The target is a thioredoxin from Bacteroidales.

Target sequence: MVAADASAPLGKGLVKNGLPVIVDFSAEWCPPCRKLKPIFTELKGVYAGKVDFVTVNVDSMPELSQDFRVESIPALIYLNAEGEEIYRSVGFQTGEQIKSDISKYFSK

Starting nanobody, numbered sequentially along the chain: QVQLQESGGGSVQAGGSLTLSCAASGYSISRYAMGWFRQAPGKENEGVAAISHLYGYTTYADSVKGRFTISRDNAKDTVYLRMNSLKPEDTAIYYCASSRFLSLTDEYYKYWGQGTQVTVSS

This is the structural model for those sequences.
């Protein structure tokens, strides 16, 4: 984790390529998280170079889930290229739902 | 050592009310989602109600919406389930449980109480 400027958006350290990011807060024991994993992997390929996809394991990085105020998992946090949260969804989402949200929130 | 202990179970006539309590010891519940689950003989464990720690969001099984209310008193490390308009179908052993995340899915819950019996007669 790169040390962030105290004034920087919470998600600044998760933006590595100047691209918007979708962050998946997940755990291995979480059944809907496991269902989401292949969808996330496919979309990572589909959006290569346009949207970065990052999975955060809430057991390995409990403080990050606390900082983002994640109260249920899976949670998808949509970060713009500056690391600011612009949208989130909670619970299982289909690939079609995620593609729709990308178009809606990352179209600019 | 984390422990959860349910109380308040018993027998009641259909249409009656009961309030269950779950006292936690060995930790503070202020940082945990809390849930109530139930298991009737020969049936799978069912999530009944849960409450988050940060914003107090609640969620309920469809079968109990409008009749049951979950609440928490963090100062007493206690969570409650107020059960109104009880039906024979509500007869079960009721379990209190603790999780980092809000859910009605038992796999989310790490710490479990011993259970308290609720019996609703027609």
């Amino acid at each position: 984790m790169v040390a962030a400027d105290a004034s920087a958006p919470l998600g600044k350290g998760l933006v590595k390529n100047g691209l918007p990011v979708i962050v998946d807060f997940s755990a291995e024991w979480c059944p809907p998280c496991r269902k989401l994993k292949p969808i996330f992997t496919e979309l990572k390929g589909v959006y290569a170079g346009k949207v970065d996809f990052v999975t955060v394991n809430v057991d390995s990085m409990p403080e990050l889930s606390q900082d983002f105020r994640v109260e249920s998992i899976p949670a998808l946090i949509y970060l713009n290229a500056e690391g600011e949260e612009i949208y989130r969804s909670v619970g299982f989402q289909t690939g079609e739902q995620i593609k729709s949200d990308i178009s809606k929130y990352f179209s600019k | 050592q984390v422990q959860l202990q349910e109380s308040g179970g018993g027998s009641v006539q259909a249409g009656g009310s009961l309030t269950l309590s779950c006292a936690a010891s060995g930790y503070s519940i202020s940082r945990y989602a809390m849930g109530w689950f139930r298991q009737a003989p020969g049936k799978e464990n069912e999530g009944v109600a849960a409450i988050s720690h940060l914003y107090g969001y609640t969620t309920y099984a469809d079968s109990v919406k409008g009749r049951f209310t979950i609440s928490r008193d963090n100062a007493k490390d206690t969570v409650y389930l107020r059960m109104n308009s009880l039906k024979p179908e509500d007869t079960a052993i009721y379990y209190c449980a603790s999780s980092r995340f809000l859910s009605l899915t038992d796999e989310y819950y790490k710490y479990w109480g011993q259970g308290t019996q609720v019996t609703v007669s027609s």

Every structure and outcome here is a computational prediction, and none is a laboratory measurement.

Round 1 makes S52N in CDR2 of the starting nanobody, which serves as the reference until a variant beats it. The start has no reliable placement on the target, so S52 has no assignable contacts. The substitution is predicted to reduce affinity. The variant cannot be placed either, leaving the decline unexplained, and S52 stays.

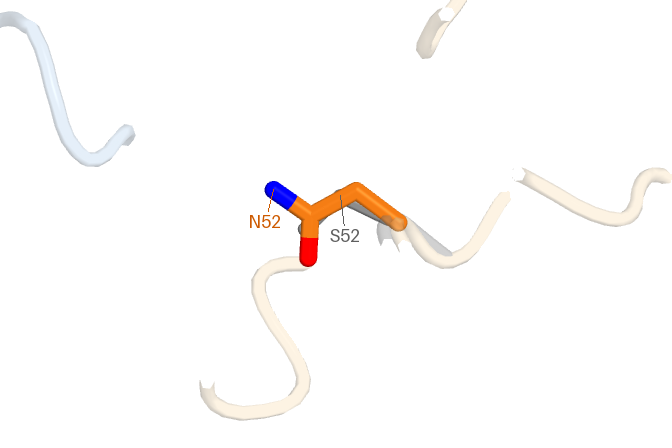
S52N, with the old binder laid onto the new pose and no target residue near enough to draw; close-ups show old side chains in gray, new ones in orange and target residues in blue. Only one of the repeated predictions is pictured each time, with dashes for its possible hydrogen bonds; the text goes by what most predictions agree on, which may be fewer bonds.

Round 2 tries L102F in CDR3, where the leucine likewise has no defined partners. With this mutation, the modelled complex is about as tight as the reference. The larger, aromatic side chain does not settle the binder's position, and it is not kept.

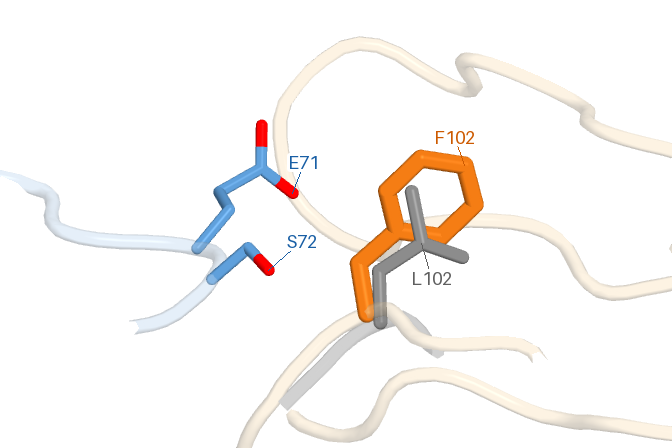
L102F, shown with target E71 and S72.

Round 3 combines L54I in CDR2 with S99G in CDR3, neither of which has contacts to compare against. The predicted grip on the target tightens, and a defined binding mode emerges. Binder I54 rests against target R69 and E71, and its backbone hydrogen-bonds to E71, while binder G99 makes no consistent contact. The branched isoleucine may steady CDR2, or glycine may let CDR3 bend into place, but the credit cannot be divided. Both mutations enter the reference.

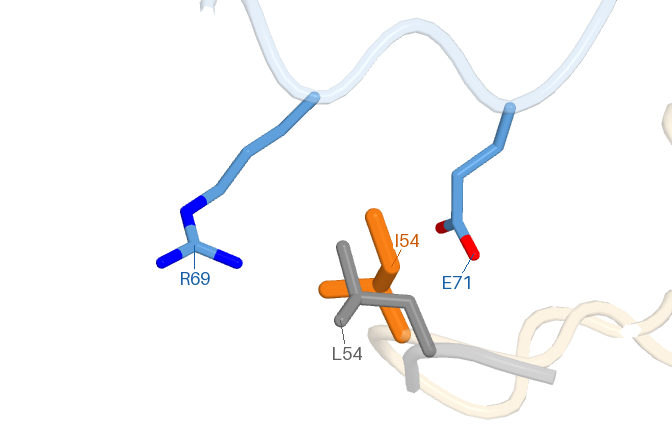
L54I, shown with target R69 and E71.

Round 4 tests Y57V in CDR2, where the tyrosine only grazes target E71. Predicted affinity falls, and the binding mode becomes uncertain. Valine offers no polar group to the glutamate, though the tyrosine's faint contact hardly explains the loss. Y57 is retained.

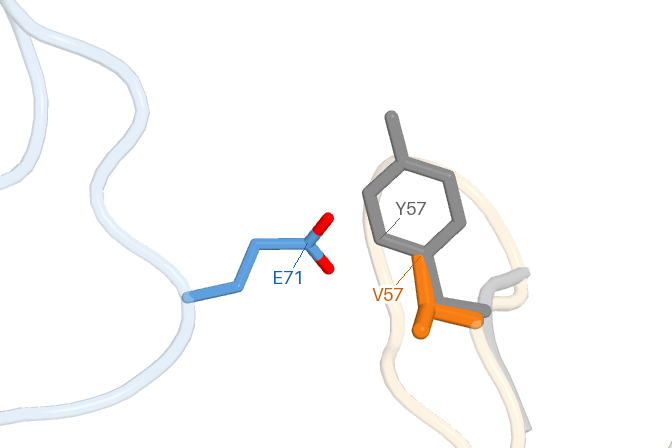
Y57V, shown with target E71.

Round 5 makes F101I in CDR3. The phenylalanine nestles among target W29, V58, V70, E71, S72 and I73. The modelled association deteriorates sharply, and no dependable pose remains. Isoleucine is still hydrophobic, but it probably cannot fill this largely nonpolar site as a broad, flat ring does. The reference keeps F101.

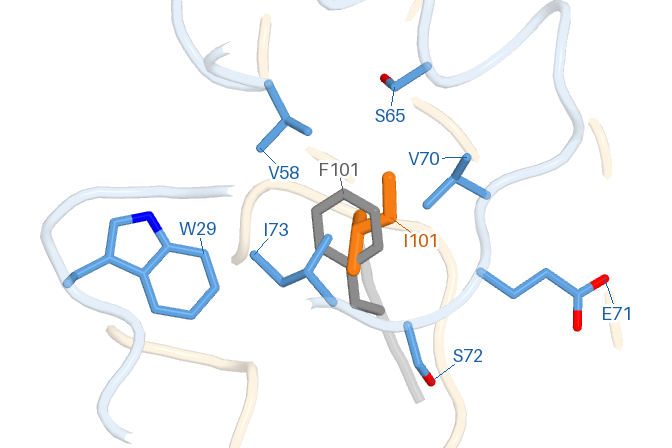
F101I, shown with target W29, V58, S65 and V70 through I73.

Round 6 changes the neighboring binder residue with R100N. The arginine forms a salt bridge with target D59 and a hydrogen bond to the backbone of target V58. The prediction is a steep decline from the reference, with the binder's position unresolved. Asparagine is neutral and much shorter, so it likely loses both the charge pairing and the reach to that backbone. R100 stays.

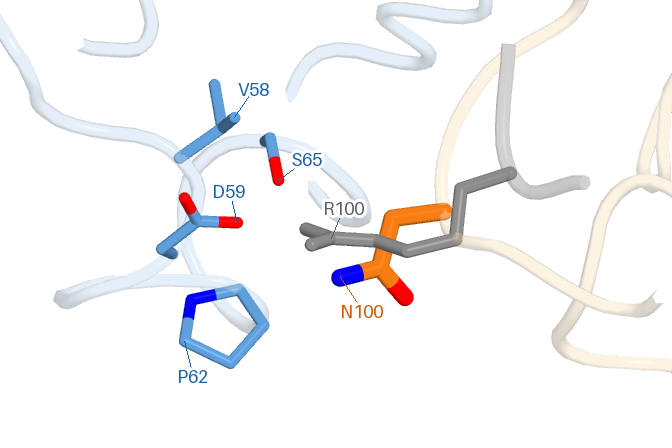
R100N, shown with target V58, D59, P62 and S65.

Round 7 pairs I54R with Y55H in CDR2. Binder I54 lies against target R69 and E71, binder Y55 lies against R69, and both use their backbones to hydrogen-bond to E71. Together the substitutions greatly reduce predicted affinity, and the pose is no longer trustworthy. Arginine may be repelled by target R69, and histidine offers less packing surface than tyrosine, but this round cannot separate the two. Neither is kept.

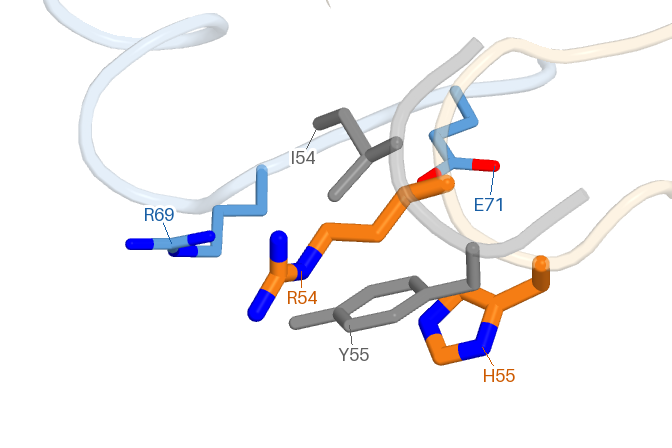
I54R and Y55H, shown with target R69 and E71.

Round 8 introduces Y55D alone, replacing the ring that leans on target R69 at a position whose backbone bonds to target E71. The modelled complex is much weaker and has no settled geometry. Aspartate could in principle pair with the arginine, but it gives up the ring and brings a negative charge near E71, which plausibly costs more. Y55 remains.

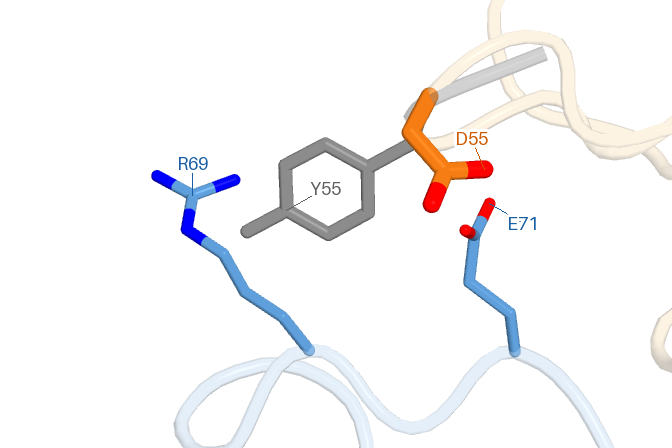
Y55D laid onto the earlier design's pose, with target R69 and E71.

Round 9 applies I54Q to the isoleucine that contacts target R69 and E71. The variant's predicted grip loosens, and its placement becomes unclear. Although both target residues are charged, their side chains have nonpolar stems, which a compact hydrocarbon may cover better than a flexible, polar glutamine. I54 is retained.

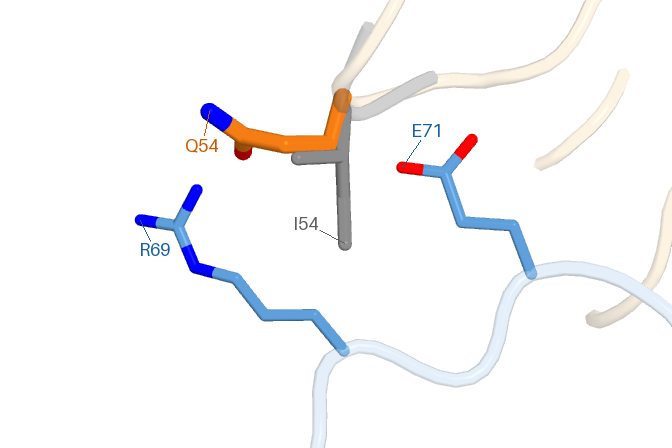
I54Q, shown with target R69 and E71.

Round 10 combines F101G and E107D in CDR3. Binder F101 occupies the site lined by target W29, V58 and V70 through I73, and binder E107 rests on target P31. Predicted affinity drops heavily, with no credible pose. Removing the ring is the likelier cause, given round 5, though the shorter aspartate may also fall away from P31. Both mutations are dropped.

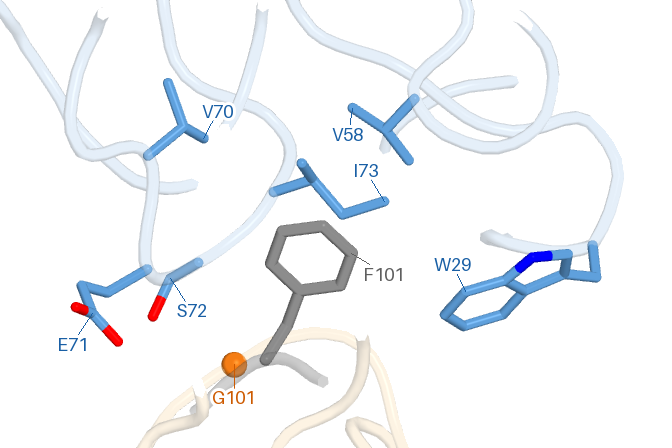
F101G, shown with target W29, V58 and V70 through I73.

Round 11 makes L102V. The binder's backbone at L102 hydrogen-bonds to the backbone of target E71 and also to target S72. The modelled association worsens, and the binder loses its defined position. Valine has the same backbone groups, so the effect is presumably indirect: a shorter side chain that branches close to the main chain may disturb their alignment. The reference is unchanged.

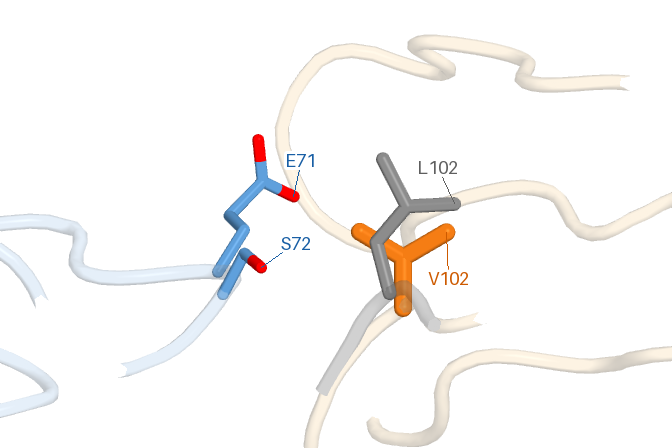
L102V, shown with target E71 and S72.

Round 12 tries Y57K, again replacing the tyrosine that brushes target E71. The computed result is far below the reference, and no reliable pose is found. A positive charge near a glutamate looks attractive, but lysine may be too long and mobile to pair with it here. The contacts do not account for so large a loss, and Y57 stays.

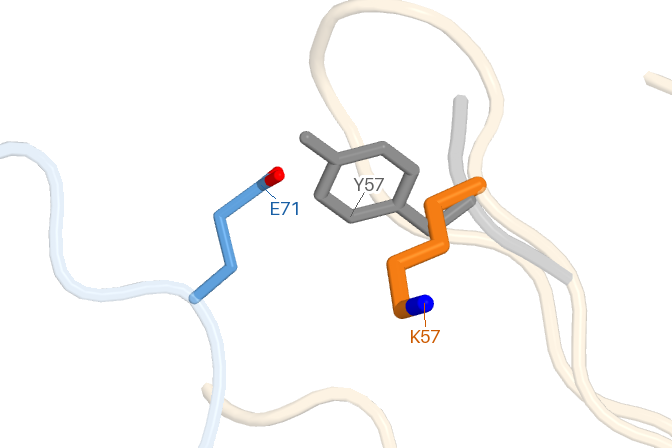
Y57K laid onto the earlier design's pose, with target E71.

Round 13 revisits L102F, now on the binder carrying I54 and G99, where the leucine's backbone bonds to target E71 and S72. The substitution enhances predicted affinity. Binder F102 preserves those hydrogen bonds and adds side-chain packing against both target residues. The same mutation made no real difference in round 2, which suggests the ring helps only once the loop is seated. F102 joins the reference.

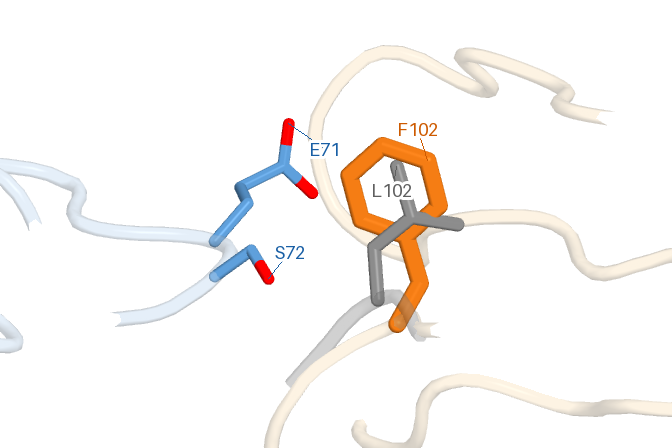
L102F, shown with target E71 and S72.

Round 14 tests Y57S at the tyrosine that has only glancing contact with target E71. With this mutation, the modelled complex is much tighter. Binder S57 hydrogen-bonds to E71, while the backbone bonds from binder H53 and I54 to that glutamate disappear. A short side chain with a hydroxyl appears to suit E71, whereas valine lacks a donor and tyrosine and lysine may hold theirs too far out. S57 is carried forward.

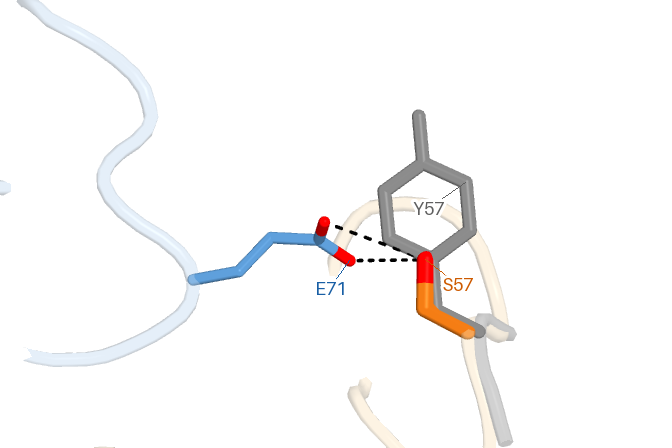
Y57S, shown with target E71.

Round 15 combines I54L and R100H. Binder I54 sits against target R69 and E71, while binder R100 contacts target V58, bonds to its backbone and pairs with target D59. The predicted grip loosens greatly, and the pose is unresolved. Histidine is shorter than arginine and mostly uncharged, so a lost salt bridge would fit round 6, although the leucine may contribute. Neither mutation is adopted.

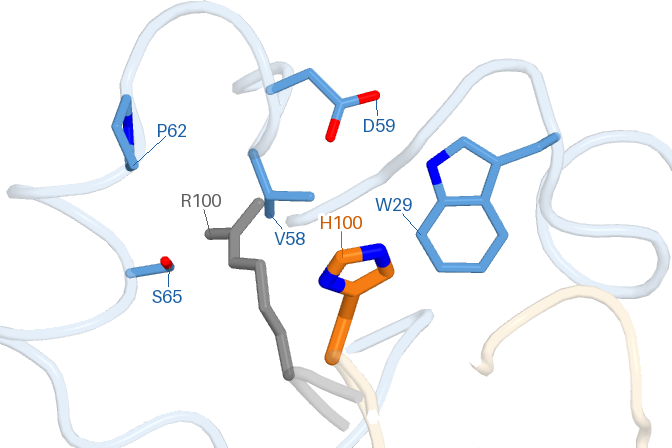
R100H laid onto the earlier design's pose, with target W29, V58, D59, P62 and S65.

Round 16 makes I54L and S57Y, exchanging the isoleucine against target R69 and E71 and the serine bonded to E71. Predicted affinity falls a long way, though the pose stays defined. Binder L54 touches the same target residues, and the backbones of binder H53 and L54 bond to E71 again. However, binder Y57 merely skims E71, and binder Y55 stops packing against R69 and E71. Undoing round 14 probably explains much of the loss, but leucine's share is not isolated. The reference stands.

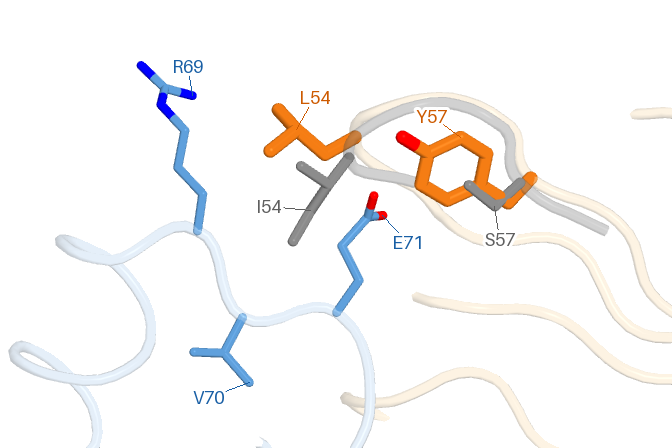
I54L and S57Y, shown with target R69, V70 and E71.

Round 17 introduces Y108L in CDR3. The tyrosine lies against target W29 and I73 and hydrogen-bonds to the backbone of I73. The modelled association deteriorates markedly, leaving no dependable placement. Leucine keeps some nonpolar bulk but lacks both the ring and the hydroxyl, so it probably cannot do either job well. Y108 is kept.

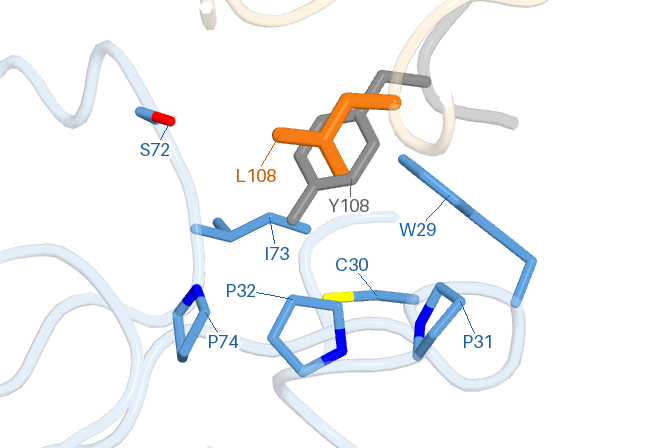
Y108L, shown with target W29 through P32 and S72 through P74.

Round 18 tries Y108R, replacing the same packing on target W29 and I73 and the same bond to the I73 backbone. The prediction is a large decline from the reference, with an uncertain pose. Arginine can donate hydrogen bonds, but its charged, flexible side chain seems a poor match for this nonpolar patch. Y108 stays.

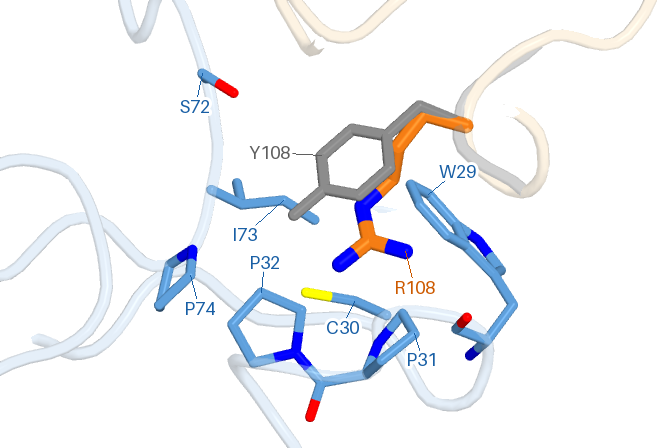
Y108R laid onto the earlier design's pose, with target W29 through P32 and S72 through P74.

Round 19 makes I54R on its own, at the isoleucine resting on target R69 and E71. The substitution strongly reduces predicted affinity, and the binder cannot be reliably placed. Any attraction to E71 is apparently outweighed by lost packing or repulsion from R69. This mutation alone could therefore account for round 7, leaving the effect of Y55H unknown. It is not kept.

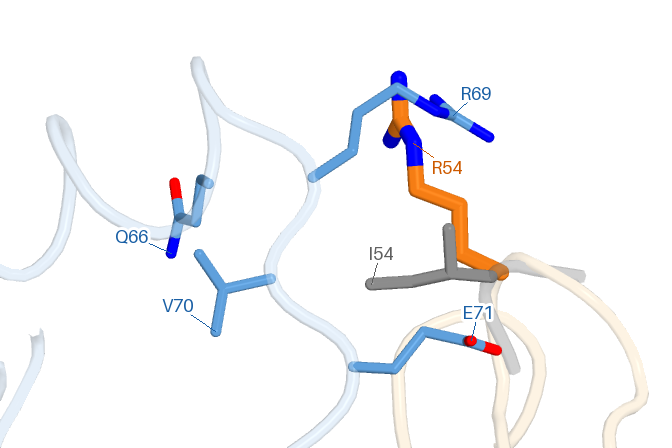
I54R laid onto the earlier design's pose, with target Q66, R69, V70 and E71.

The best design is the reference from round 14, carrying L54I, Y57S, S99G and L102F. It is predicted to bind far better than the start, with moderate confidence in the modelled interface.

Final sequence: QVQLQESGGGSVQAGGSLTLSCAASGYSISRYAMGWFRQAPGKENEGVAAISHIYGSTTYADSVKGRFTISRDNAKDTVYLRMNSLKPEDTAIYYCASGRFFSLTDEYYKYWGQGTQVTVSS

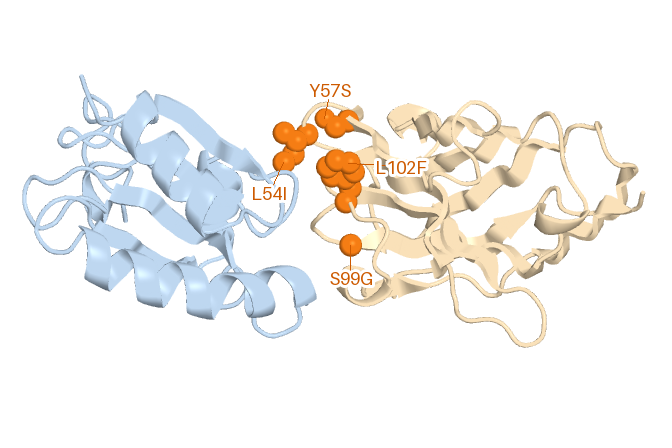
The final complex, with the target in pale blue, the binder in pale orange and side chains that differ from the start as orange spheres.

The predictions favor a binder that engages the target loop from R69 to I73 with both CDR2 and CDR3. In CDR2, they favor small hydroxyl side chains around target E71: serine at 57 and the original serine at 52, which also hydrogen-bonds to E71 in the final model. Beside them, isoleucine at 54 and tyrosine at 55 cover target R69 and E71, with the tyrosine hydrogen-bonding to both.

In CDR3, the predictions favor arginine at 100 to reach target D59 and the V58 backbone, and phenylalanine at 101 to fill the site between target W29, V58 and that loop. Phenylalanine at 102 adds packing over the backbone bonds to target E71 and S72, and tyrosine at 108 provides a ring and a hydrogen bond at target W29 and I73. Binder G99 and E107, the latter touching target P31, belong to this design but were never varied alone.

The changes to avoid, according to these models, are replacing the aromatic rings at binder positions 55, 101, 102 and 108, shortening R100, and putting a long polar side chain at 54. Charges placed at 54, 55 or 57 all fare badly despite the nearby target R69 and E71, so close packing and short-range hydrogen bonds appear to suit that part of the surface better.